The starting design is an 88-residue minibinder aimed at the beta domain protein region of a Chloroflexota DNA polymerase.

Target sequence: MDQGDVLRIRRLLRQRRETHRAHLRQEVERLTGCAAALGVQRVILFGSLARDEDGLTSDLDLLIVWDTPLDFLERTVELYRRFQPRVATDLLVYTPVEMTWMSQTPLVRLALQEGRVLYEA

Starting binder sequence: MPFNLLEFLLSSDDDGVRKAFERIYNKIRNAMIRRGKSERAIRRFERKFKRFKRAFLKAKRRGNLYRAFTIFNRFLYFIYKEYYEDDD

Folding the sequences together gives this model.
């Protein structure tokens, strides 16, 4: 592989990463609107995109505060059904009551440390 | 303190995790039967469920918190696909 091929491959990978990042941002906007329409209390972006460390295979990571009688499994599945994500998306869904306690747990603390609030009712 | 399934799974020993996953499996399988899902769909669910459980335990034993979380979410996305998207 000569030097020109290396530069061309590097440029192609950068463009694909930028295109994927644009898709992630478009999806963030769409999902935030869906969440607001459902009456969730808060949407927090976390993970690699929130840290500006997103790569070619980065997913969306969303922490969603939703006052719902559904249990943890049911509400997460319901949001996947409602959102129909167009990119790979990981959802962490807690009620407001759960957040008063769970904000001190390891996973939620990491999400809040790096997170950006995208929506708050 | 309100119960949270994911935090319970992350904090429990392997036996506690296996018992919790067994309860989850039975709940979802029974719901699939009530909705008339085919035996093929139920067997596909069972195979995938076992793979996710093993991968979750492996990531958890290695202390990889984000990996365990990712595996759990991919399992929940799979449930959505098998339970709500019927299909063709």
């Amino acid at each position: 592989m000569d030097q020109g091929d290396v530069l061309r491959i590097r440029r192609l990978l950068r463009q694909r990463r930028e295109t994927h990042r644009a898709h992630l941002r478009q999806e963030v906007e769409r999902l935030t609107g869906c969440a607001a329409a459902l009456g969730v209390q808060r949407v927090i972006l976390f993970g690699s995109l929130a840290r500006d460390e997103d790569g070619l295979t980065s997913d969306l990571d969303l922490l969603i505060v939703w006052d719902t009688p559904l249990d943890f499994l049911e509400r997460t599945v319901e949001l996947y059904r409602r959102f129909q994500p167009r990119v790979a998306t990981d959802l962490l869904v807690y009620t407001p009551v759960e957040m008063t306690w769970m904000s001190q747990t390891p996973l939620v603390r990491l999400a809040l440390q790096e997170g950006r609030v995208l929506y708050e009712a | 303190m309100p119960f949270n399934l994911l935090e319970f799974l992350l904090s429990s020993d392997d036996d506690g995790v296996r018992k919790a996953f067994e309860r989850i499996y039975n709940k979802i399988r029974n719901a699939m039967i009530r909705r008339g899902k085919s035996e093929r769909a139920i067997r596909r669910f069972e195979r995938k469920f076992k793979r996710f459980k093993r991968a979750f335990l492996k990531a958890k034993r290695r202390g990889n918190l984000y990996r365990a979380f990712t595996i759990f979410n991919r399992f929940l996305y799979f449930i959505y696909k098998e339970y709500y998207e019927d299909d063709d």

The binder's helix 4 lies across the target's 72–81 helix and reaches the strand around target Asp90. The binder's N-terminus and helix 1 sit against target Phe72, Tyr94 and Met102, while helix 2 meets target Asp71, Leu73 and Glu74. All structures and binding outcomes here are computed, not measured. Mutations always refer to the binder, and each design is compared with the template, the best design so far.

## Design 1: Asn4Pro + Leu76Ala

Asn4, just before helix 1, rests on target Phe72, Tyr94 and Met102. Leu76, in helix 4, touches target Leu73 and Thr76. The double mutant ranks higher and becomes the template.

Pro4 keeps the old contacts and adds target Glu98, while Ala76 sits against target Thr76 and Tyr80. Proline may stiffen the approach to helix 1, and alanine may let the helices settle together, but their contributions cannot be separated.

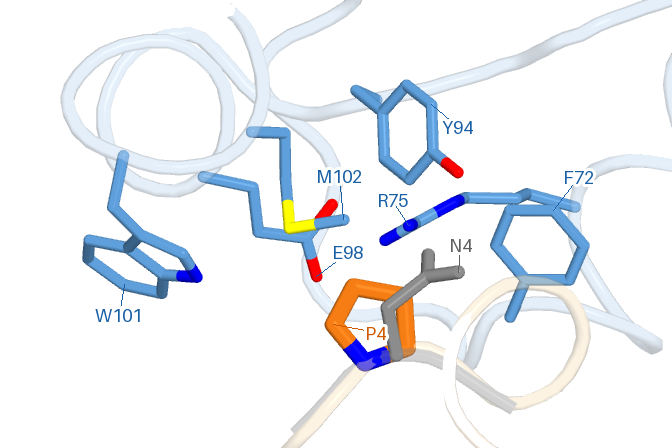
Asn4Pro near target Phe72, Tyr94, Glu98 and Met102, with the old side chain gray, the new one orange and target residues blue. Here and below, any dashes link polar atoms that lie close in one sampled model; some don't hold up in repeat predictions, and the text doesn't count them.

## Design 2: Leu6Gln

Leu6, in helix 1, packs against target Phe72. Glutamine here gives a predicted loss. It still reaches the ring, but a polar amide is probably a poorer partner for that greasy surface.

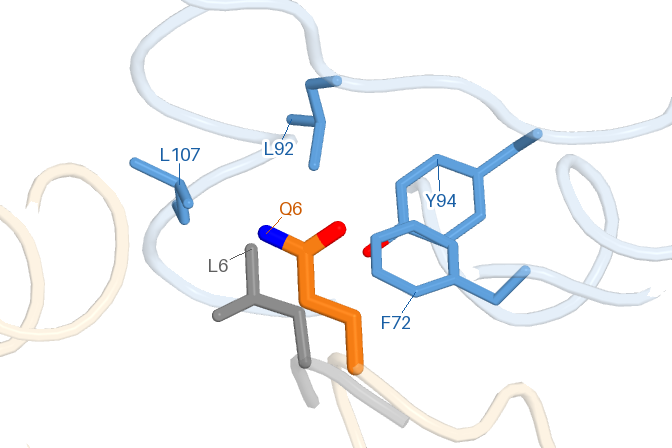
Leu6Gln with target Phe72, Leu92, Tyr94 and Leu107.

## Design 3: Phe72Ile

The binder's own Phe72, in helix 4, lies on target Phe72 and Leu73. With isoleucine, the design ranks far worse, and no reliable bound arrangement emerges. Hydrophobicity alone seems insufficient: a shorter, branched side chain may not replace the broad face of a ring.

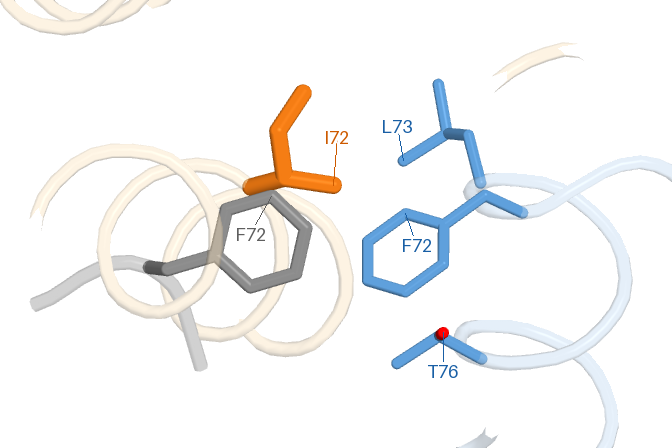
Phe72Ile beside target Phe72, Leu73 and Thr76.

## Design 4: Glu7Asp + Asn73Gln

Glu7, in helix 1, touches target Met102 and hydrogen-bonds to target Thr105. Asn73, in helix 4, sits against target Asp90 and hydrogen-bonds to target Tyr80 and the backbone of target Leu91.

The pair scores far below the template, with no dependable placement on the target. Both mutations keep the functional group but change its reach, which could upset hydrogen bonding. This design alone cannot say which is responsible.

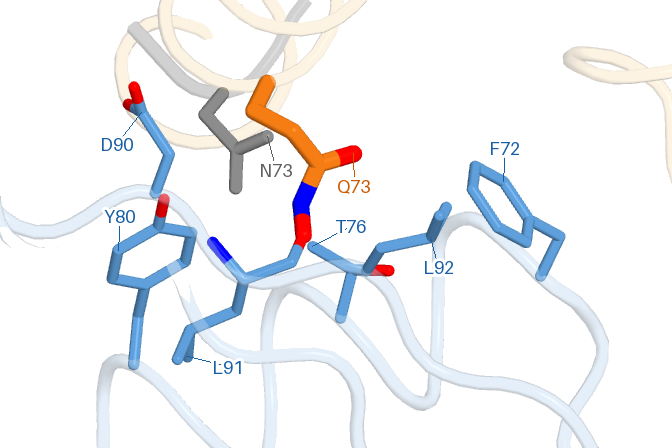
Asn73Gln near target Tyr80, Asp90 and Leu91.

## Design 5: Thr70Lys

Thr70, in helix 4, hydrogen-bonds to target Asp90. The modelled interface improves with lysine, and this becomes the template.

Lys70 forms salt bridges with target Asp59 and Asp90, so a long, positive side chain appears to suit this acidic patch. Binder Tyr66 also changes partners, leaving target Phe46, Gly47 and Leu110 to hydrogen-bond with target Asp61.

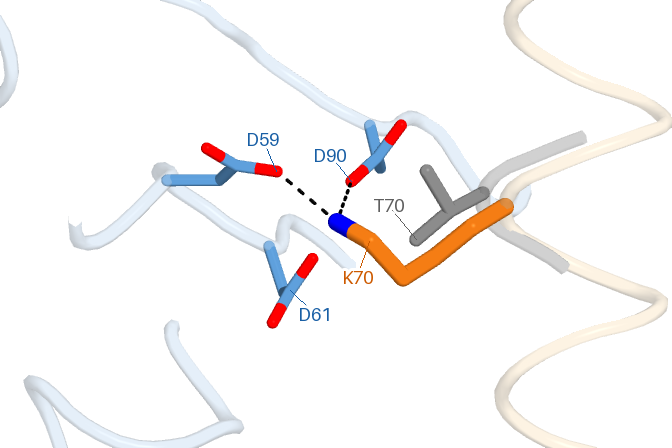
Thr70Lys facing target Asp59, Asp61 and Asp90.

## Design 6: Phe69Tyr

Phe69, in helix 4, nestles among target Phe46, Asp90, Leu91, Leu92 and Leu107. Adding a hydroxyl leaves the ranking about level, so the template keeps phenylalanine.

Tyr69 retains those contacts and hydrogen-bonds to target Asp61 and the backbone of target Asp90. The cost of stripping water from these polar groups may cancel what the new bonds offer.

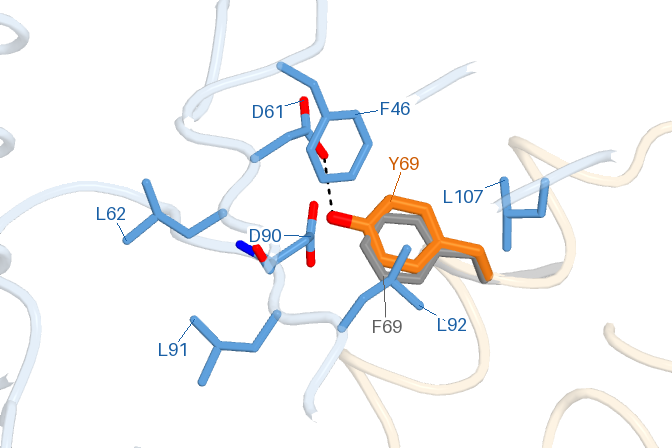
Phe69Tyr among target Phe46, Asp61, Asp90, Leu92 and Leu107.

## Design 7: Leu6Met + Tyr77Ala

Leu6 contacts target Phe72, and Tyr77, in helix 4, leans on target Tyr80. Together the mutations rank lower.

Met6 holds the same contact, whereas Ala77 only grazes target Tyr80. Lost aromatic packing is a plausible cause, although the more flexible methionine could contribute.

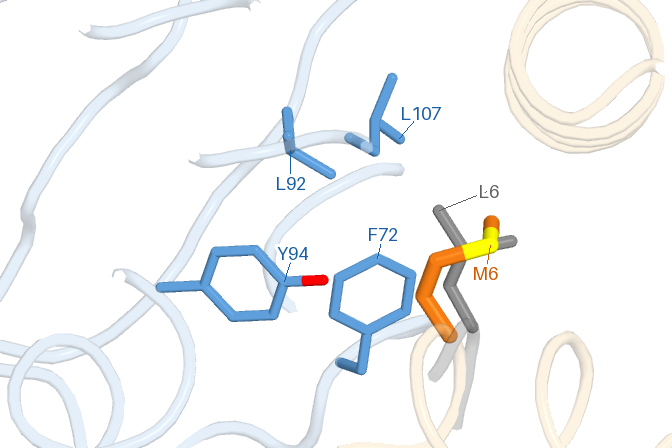
Leu6Met with target Phe72, Leu92, Tyr94 and Leu107.

## Design 8: Tyr66Ala

Tyr66, in helix 4, lies against target Asp61 and hydrogen-bonds to it. The modelled interface deteriorates with alanine. Ala66 has no consistent partner on the target, which suggests that tyrosine's reach, its hydroxyl or both are useful here.

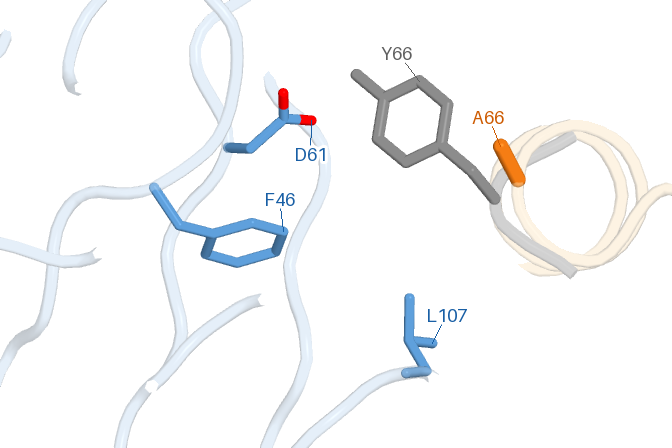
Tyr66Ala near target Phe46, Asp61 and Leu107.

## Design 9: Lys27Met + Lys70Arg

Lys27, in helix 2, forms salt bridges with target Asp71 and Glu74, and Lys70 does so with target Asp59 and Asp90. Changing both brings a large predicted loss.

Met27 makes no lasting contact, while Arg70 keeps its salt bridges and adds target Asp61. Binder Phe72 and Ile79 also come off target Leu73. The missing charge at 27 is the likelier culprit, but arginine is not tested alone.

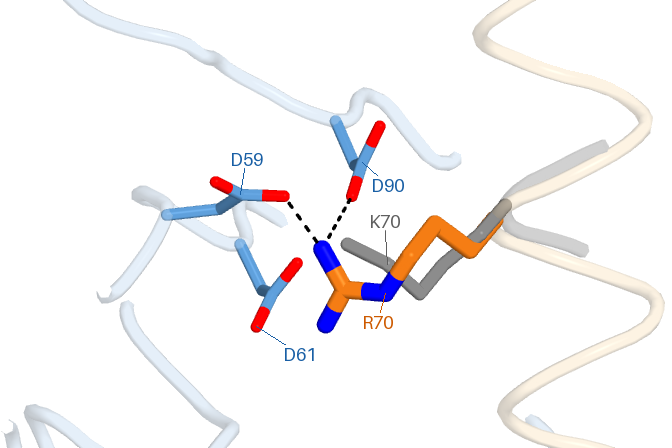
Lys70Arg facing target Asp59, Asp61 and Asp90.

## Design 10: Tyr80Asp

Binder Tyr80, toward the end of helix 4, packs against target Tyr80 and Arg81. The aspartate version ranks far lower and finds no convincing binding position. Despite the nearby arginine, a short acid probably cannot make up for the surface that the ring covers.

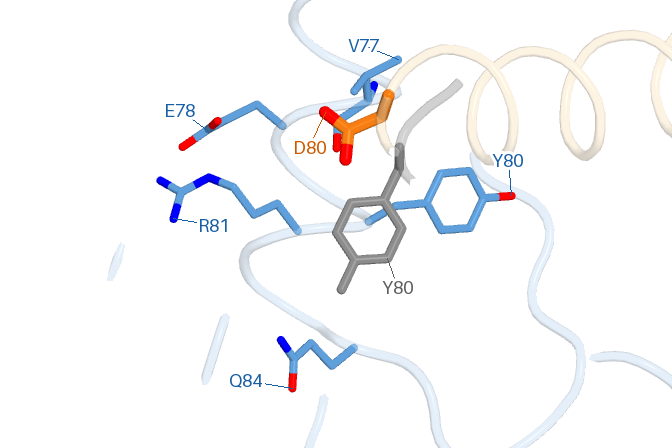
Tyr80Asp laid onto the earlier design's pose, near target Val77, Tyr80, Arg81 and Gln84.

## Design 11: Lys27His + Tyr80Thr

Lys27 pairs with target Asp71 and Glu74, and binder Tyr80 covers target Tyr80 and Arg81. This combination scores far below the template.

His27 hardly reaches the acids, while Thr80 still touches the old partners and adds target Val77. Histidine is shorter than lysine and mostly neutral, and threonine offers less surface than tyrosine, so either could be costly.

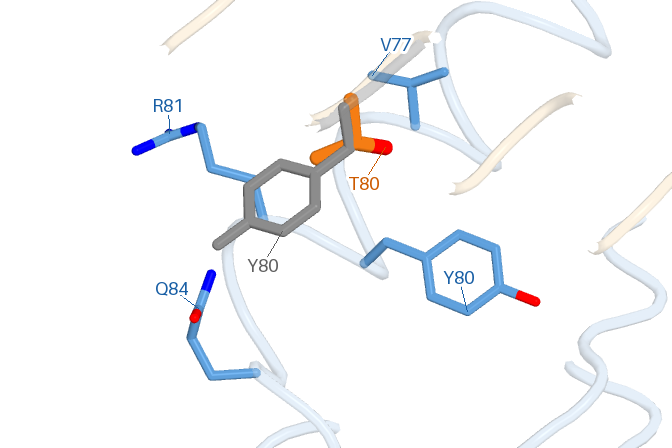
Tyr80Thr beside target Val77, Tyr80, Arg81 and Gln84.

## Design 12: Asn73Met

Asn73 hydrogen-bonds to target Tyr80 and the backbone of target Leu91. Methionine produces a large predicted loss.

Met73 touches target Tyr80, Asp90 and Leu91, but both hydrogen bonds are gone and neighboring binder residues lose some packing. Together with design 4, this suggests that the site needs a polar group at asparagine's particular length.

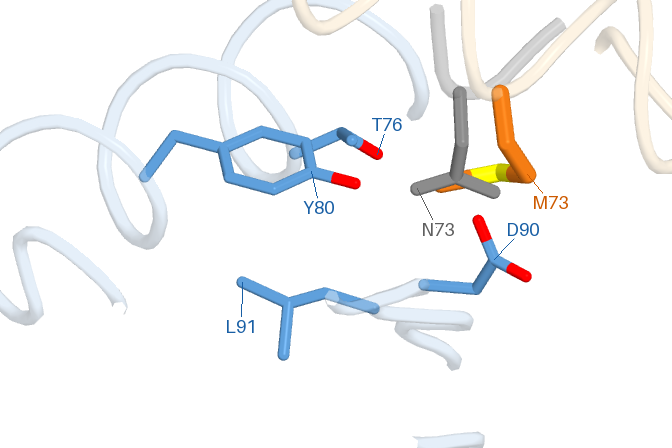
Asn73Met among target Thr76, Tyr80, Asp90 and Leu91.

## Design 13: Phe72Ala

Here binder Phe72, which rests on target Phe72 and Leu73, is cut back to a methyl group. The design ranks far worse and yields no trustworthy complex. As with isoleucine, the likely problem is that the ring's space goes unfilled.

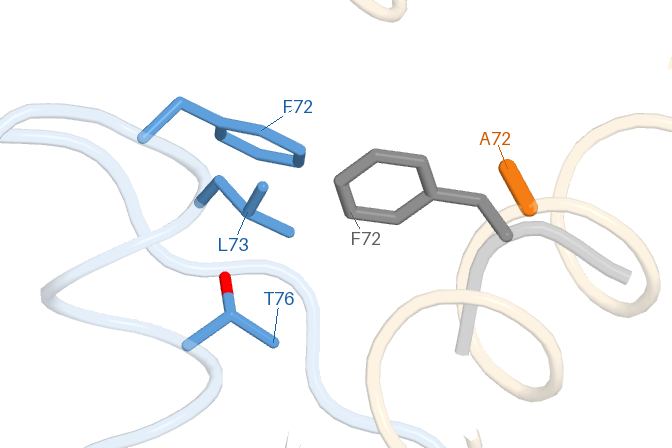
Phe72Ala beside target Phe72, Leu73 and Thr76.

## Design 14: Ala76Glu

Ala76 sits against target Thr76 and Tyr80. Glutamate scores far below it, and the binder can no longer be placed with confidence. Since leucine is accommodated in the starting design, burying a charge between the helices is a likelier explanation than size alone.

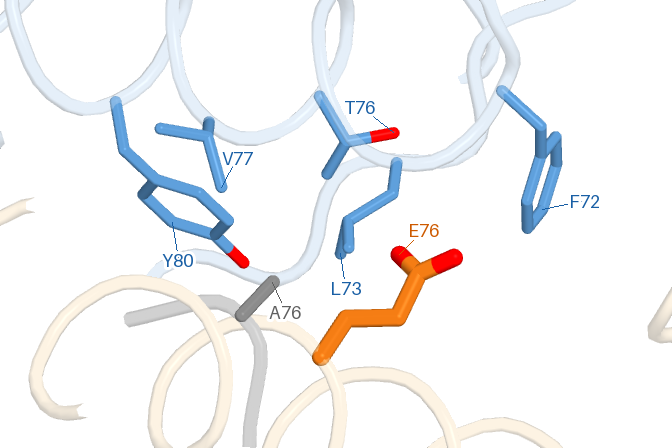
Ala76Glu near target Leu73, Thr76, Val77 and Tyr80.

## Design 15: Glu7Asp

In the current template, Glu7 touches target Met102 and Thr105. Shortening it to aspartate gives a large predicted gain, and this becomes the template.

Asp7 hydrogen-bonds to target Tyr94 and packs against it and target Met102. Binder Leu6 gains target Leu107, and binder Ile28 replaces Ile79 against target Leu73. The shorter acid may let helix 1 seat more snugly. This also points to Asn73Gln as the trouble in design 4, although that template differed.

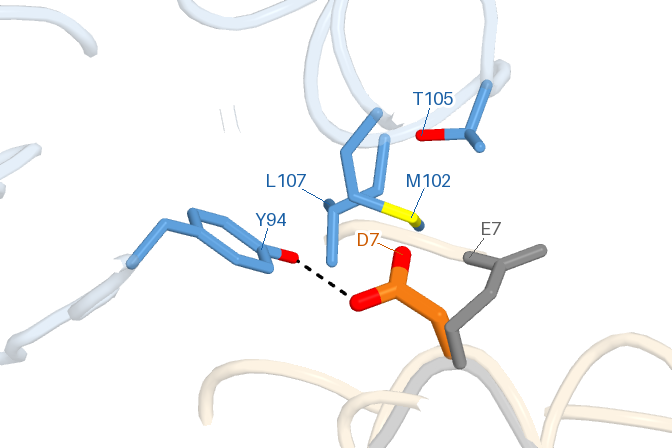
Glu7Asp with target Tyr94, Met102, Thr105 and Leu107.

## Design 16: Tyr77His

Tyr77 leans on target Tyr80. With histidine the design ranks worse, so tyrosine stays. His77 keeps the same partner, leaving the contacts with little to explain the drop. Its smaller, more polar ring may simply pack less well.

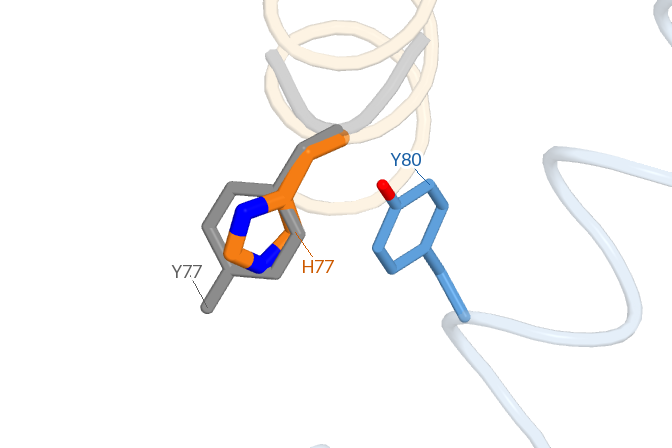
Tyr77His beside target Tyr80.

## What this target wants

The best overall is design 15, carrying Asn4Pro + Glu7Asp + Thr70Lys + Leu76Ala. It ranks far above the starting design, and its interface is predicted with confidence.

Final binder sequence: MPFPLLDFLLSSDDDGVRKAFERIYNKIRNAMIRRGKSERAIRRFERKFKRFKRAFLKAKRRGNLYRAFKIFNRFAYFIYKEYYEDDD

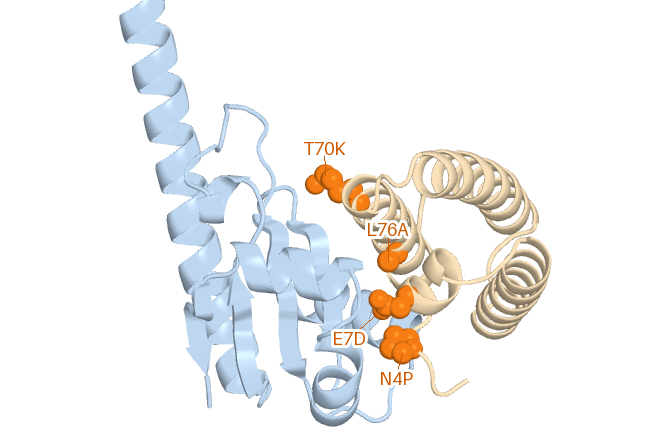
The final complex, with the target pale blue, the binder pale orange and side chains that differ from the start as orange spheres.

The predictions favor an aromatic face on the binder's helix 4: Phe72 against target Phe72, tyrosines at 77 and 80 around target Tyr80, and phenylalanine or tyrosine at 69 by target Phe46, Leu92 and Leu107. Among these rings, they favor Asn73 for its hydrogen bonds and an uncharged residue at 76.

For the target's acidic patches, they favor binder Lys70 toward target Asp59, Asp61 and Asp90, with Tyr66 beside it. Binder Lys27 is probably worth keeping opposite target Asp71 and Glu74, though it is never changed alone. At the binder's N-terminal end, they favor hydrophobic Leu6 on target Phe72 and the short Asp7 at target Tyr94. Pro4 and Ala76 are supported only as a pair.

The changes to avoid, by these predictions, are shrinking the binder's rings at 66, 72, 77 or 80, lengthening Asn73 or removing its amide, placing an acid at 76, and making position 6 polar.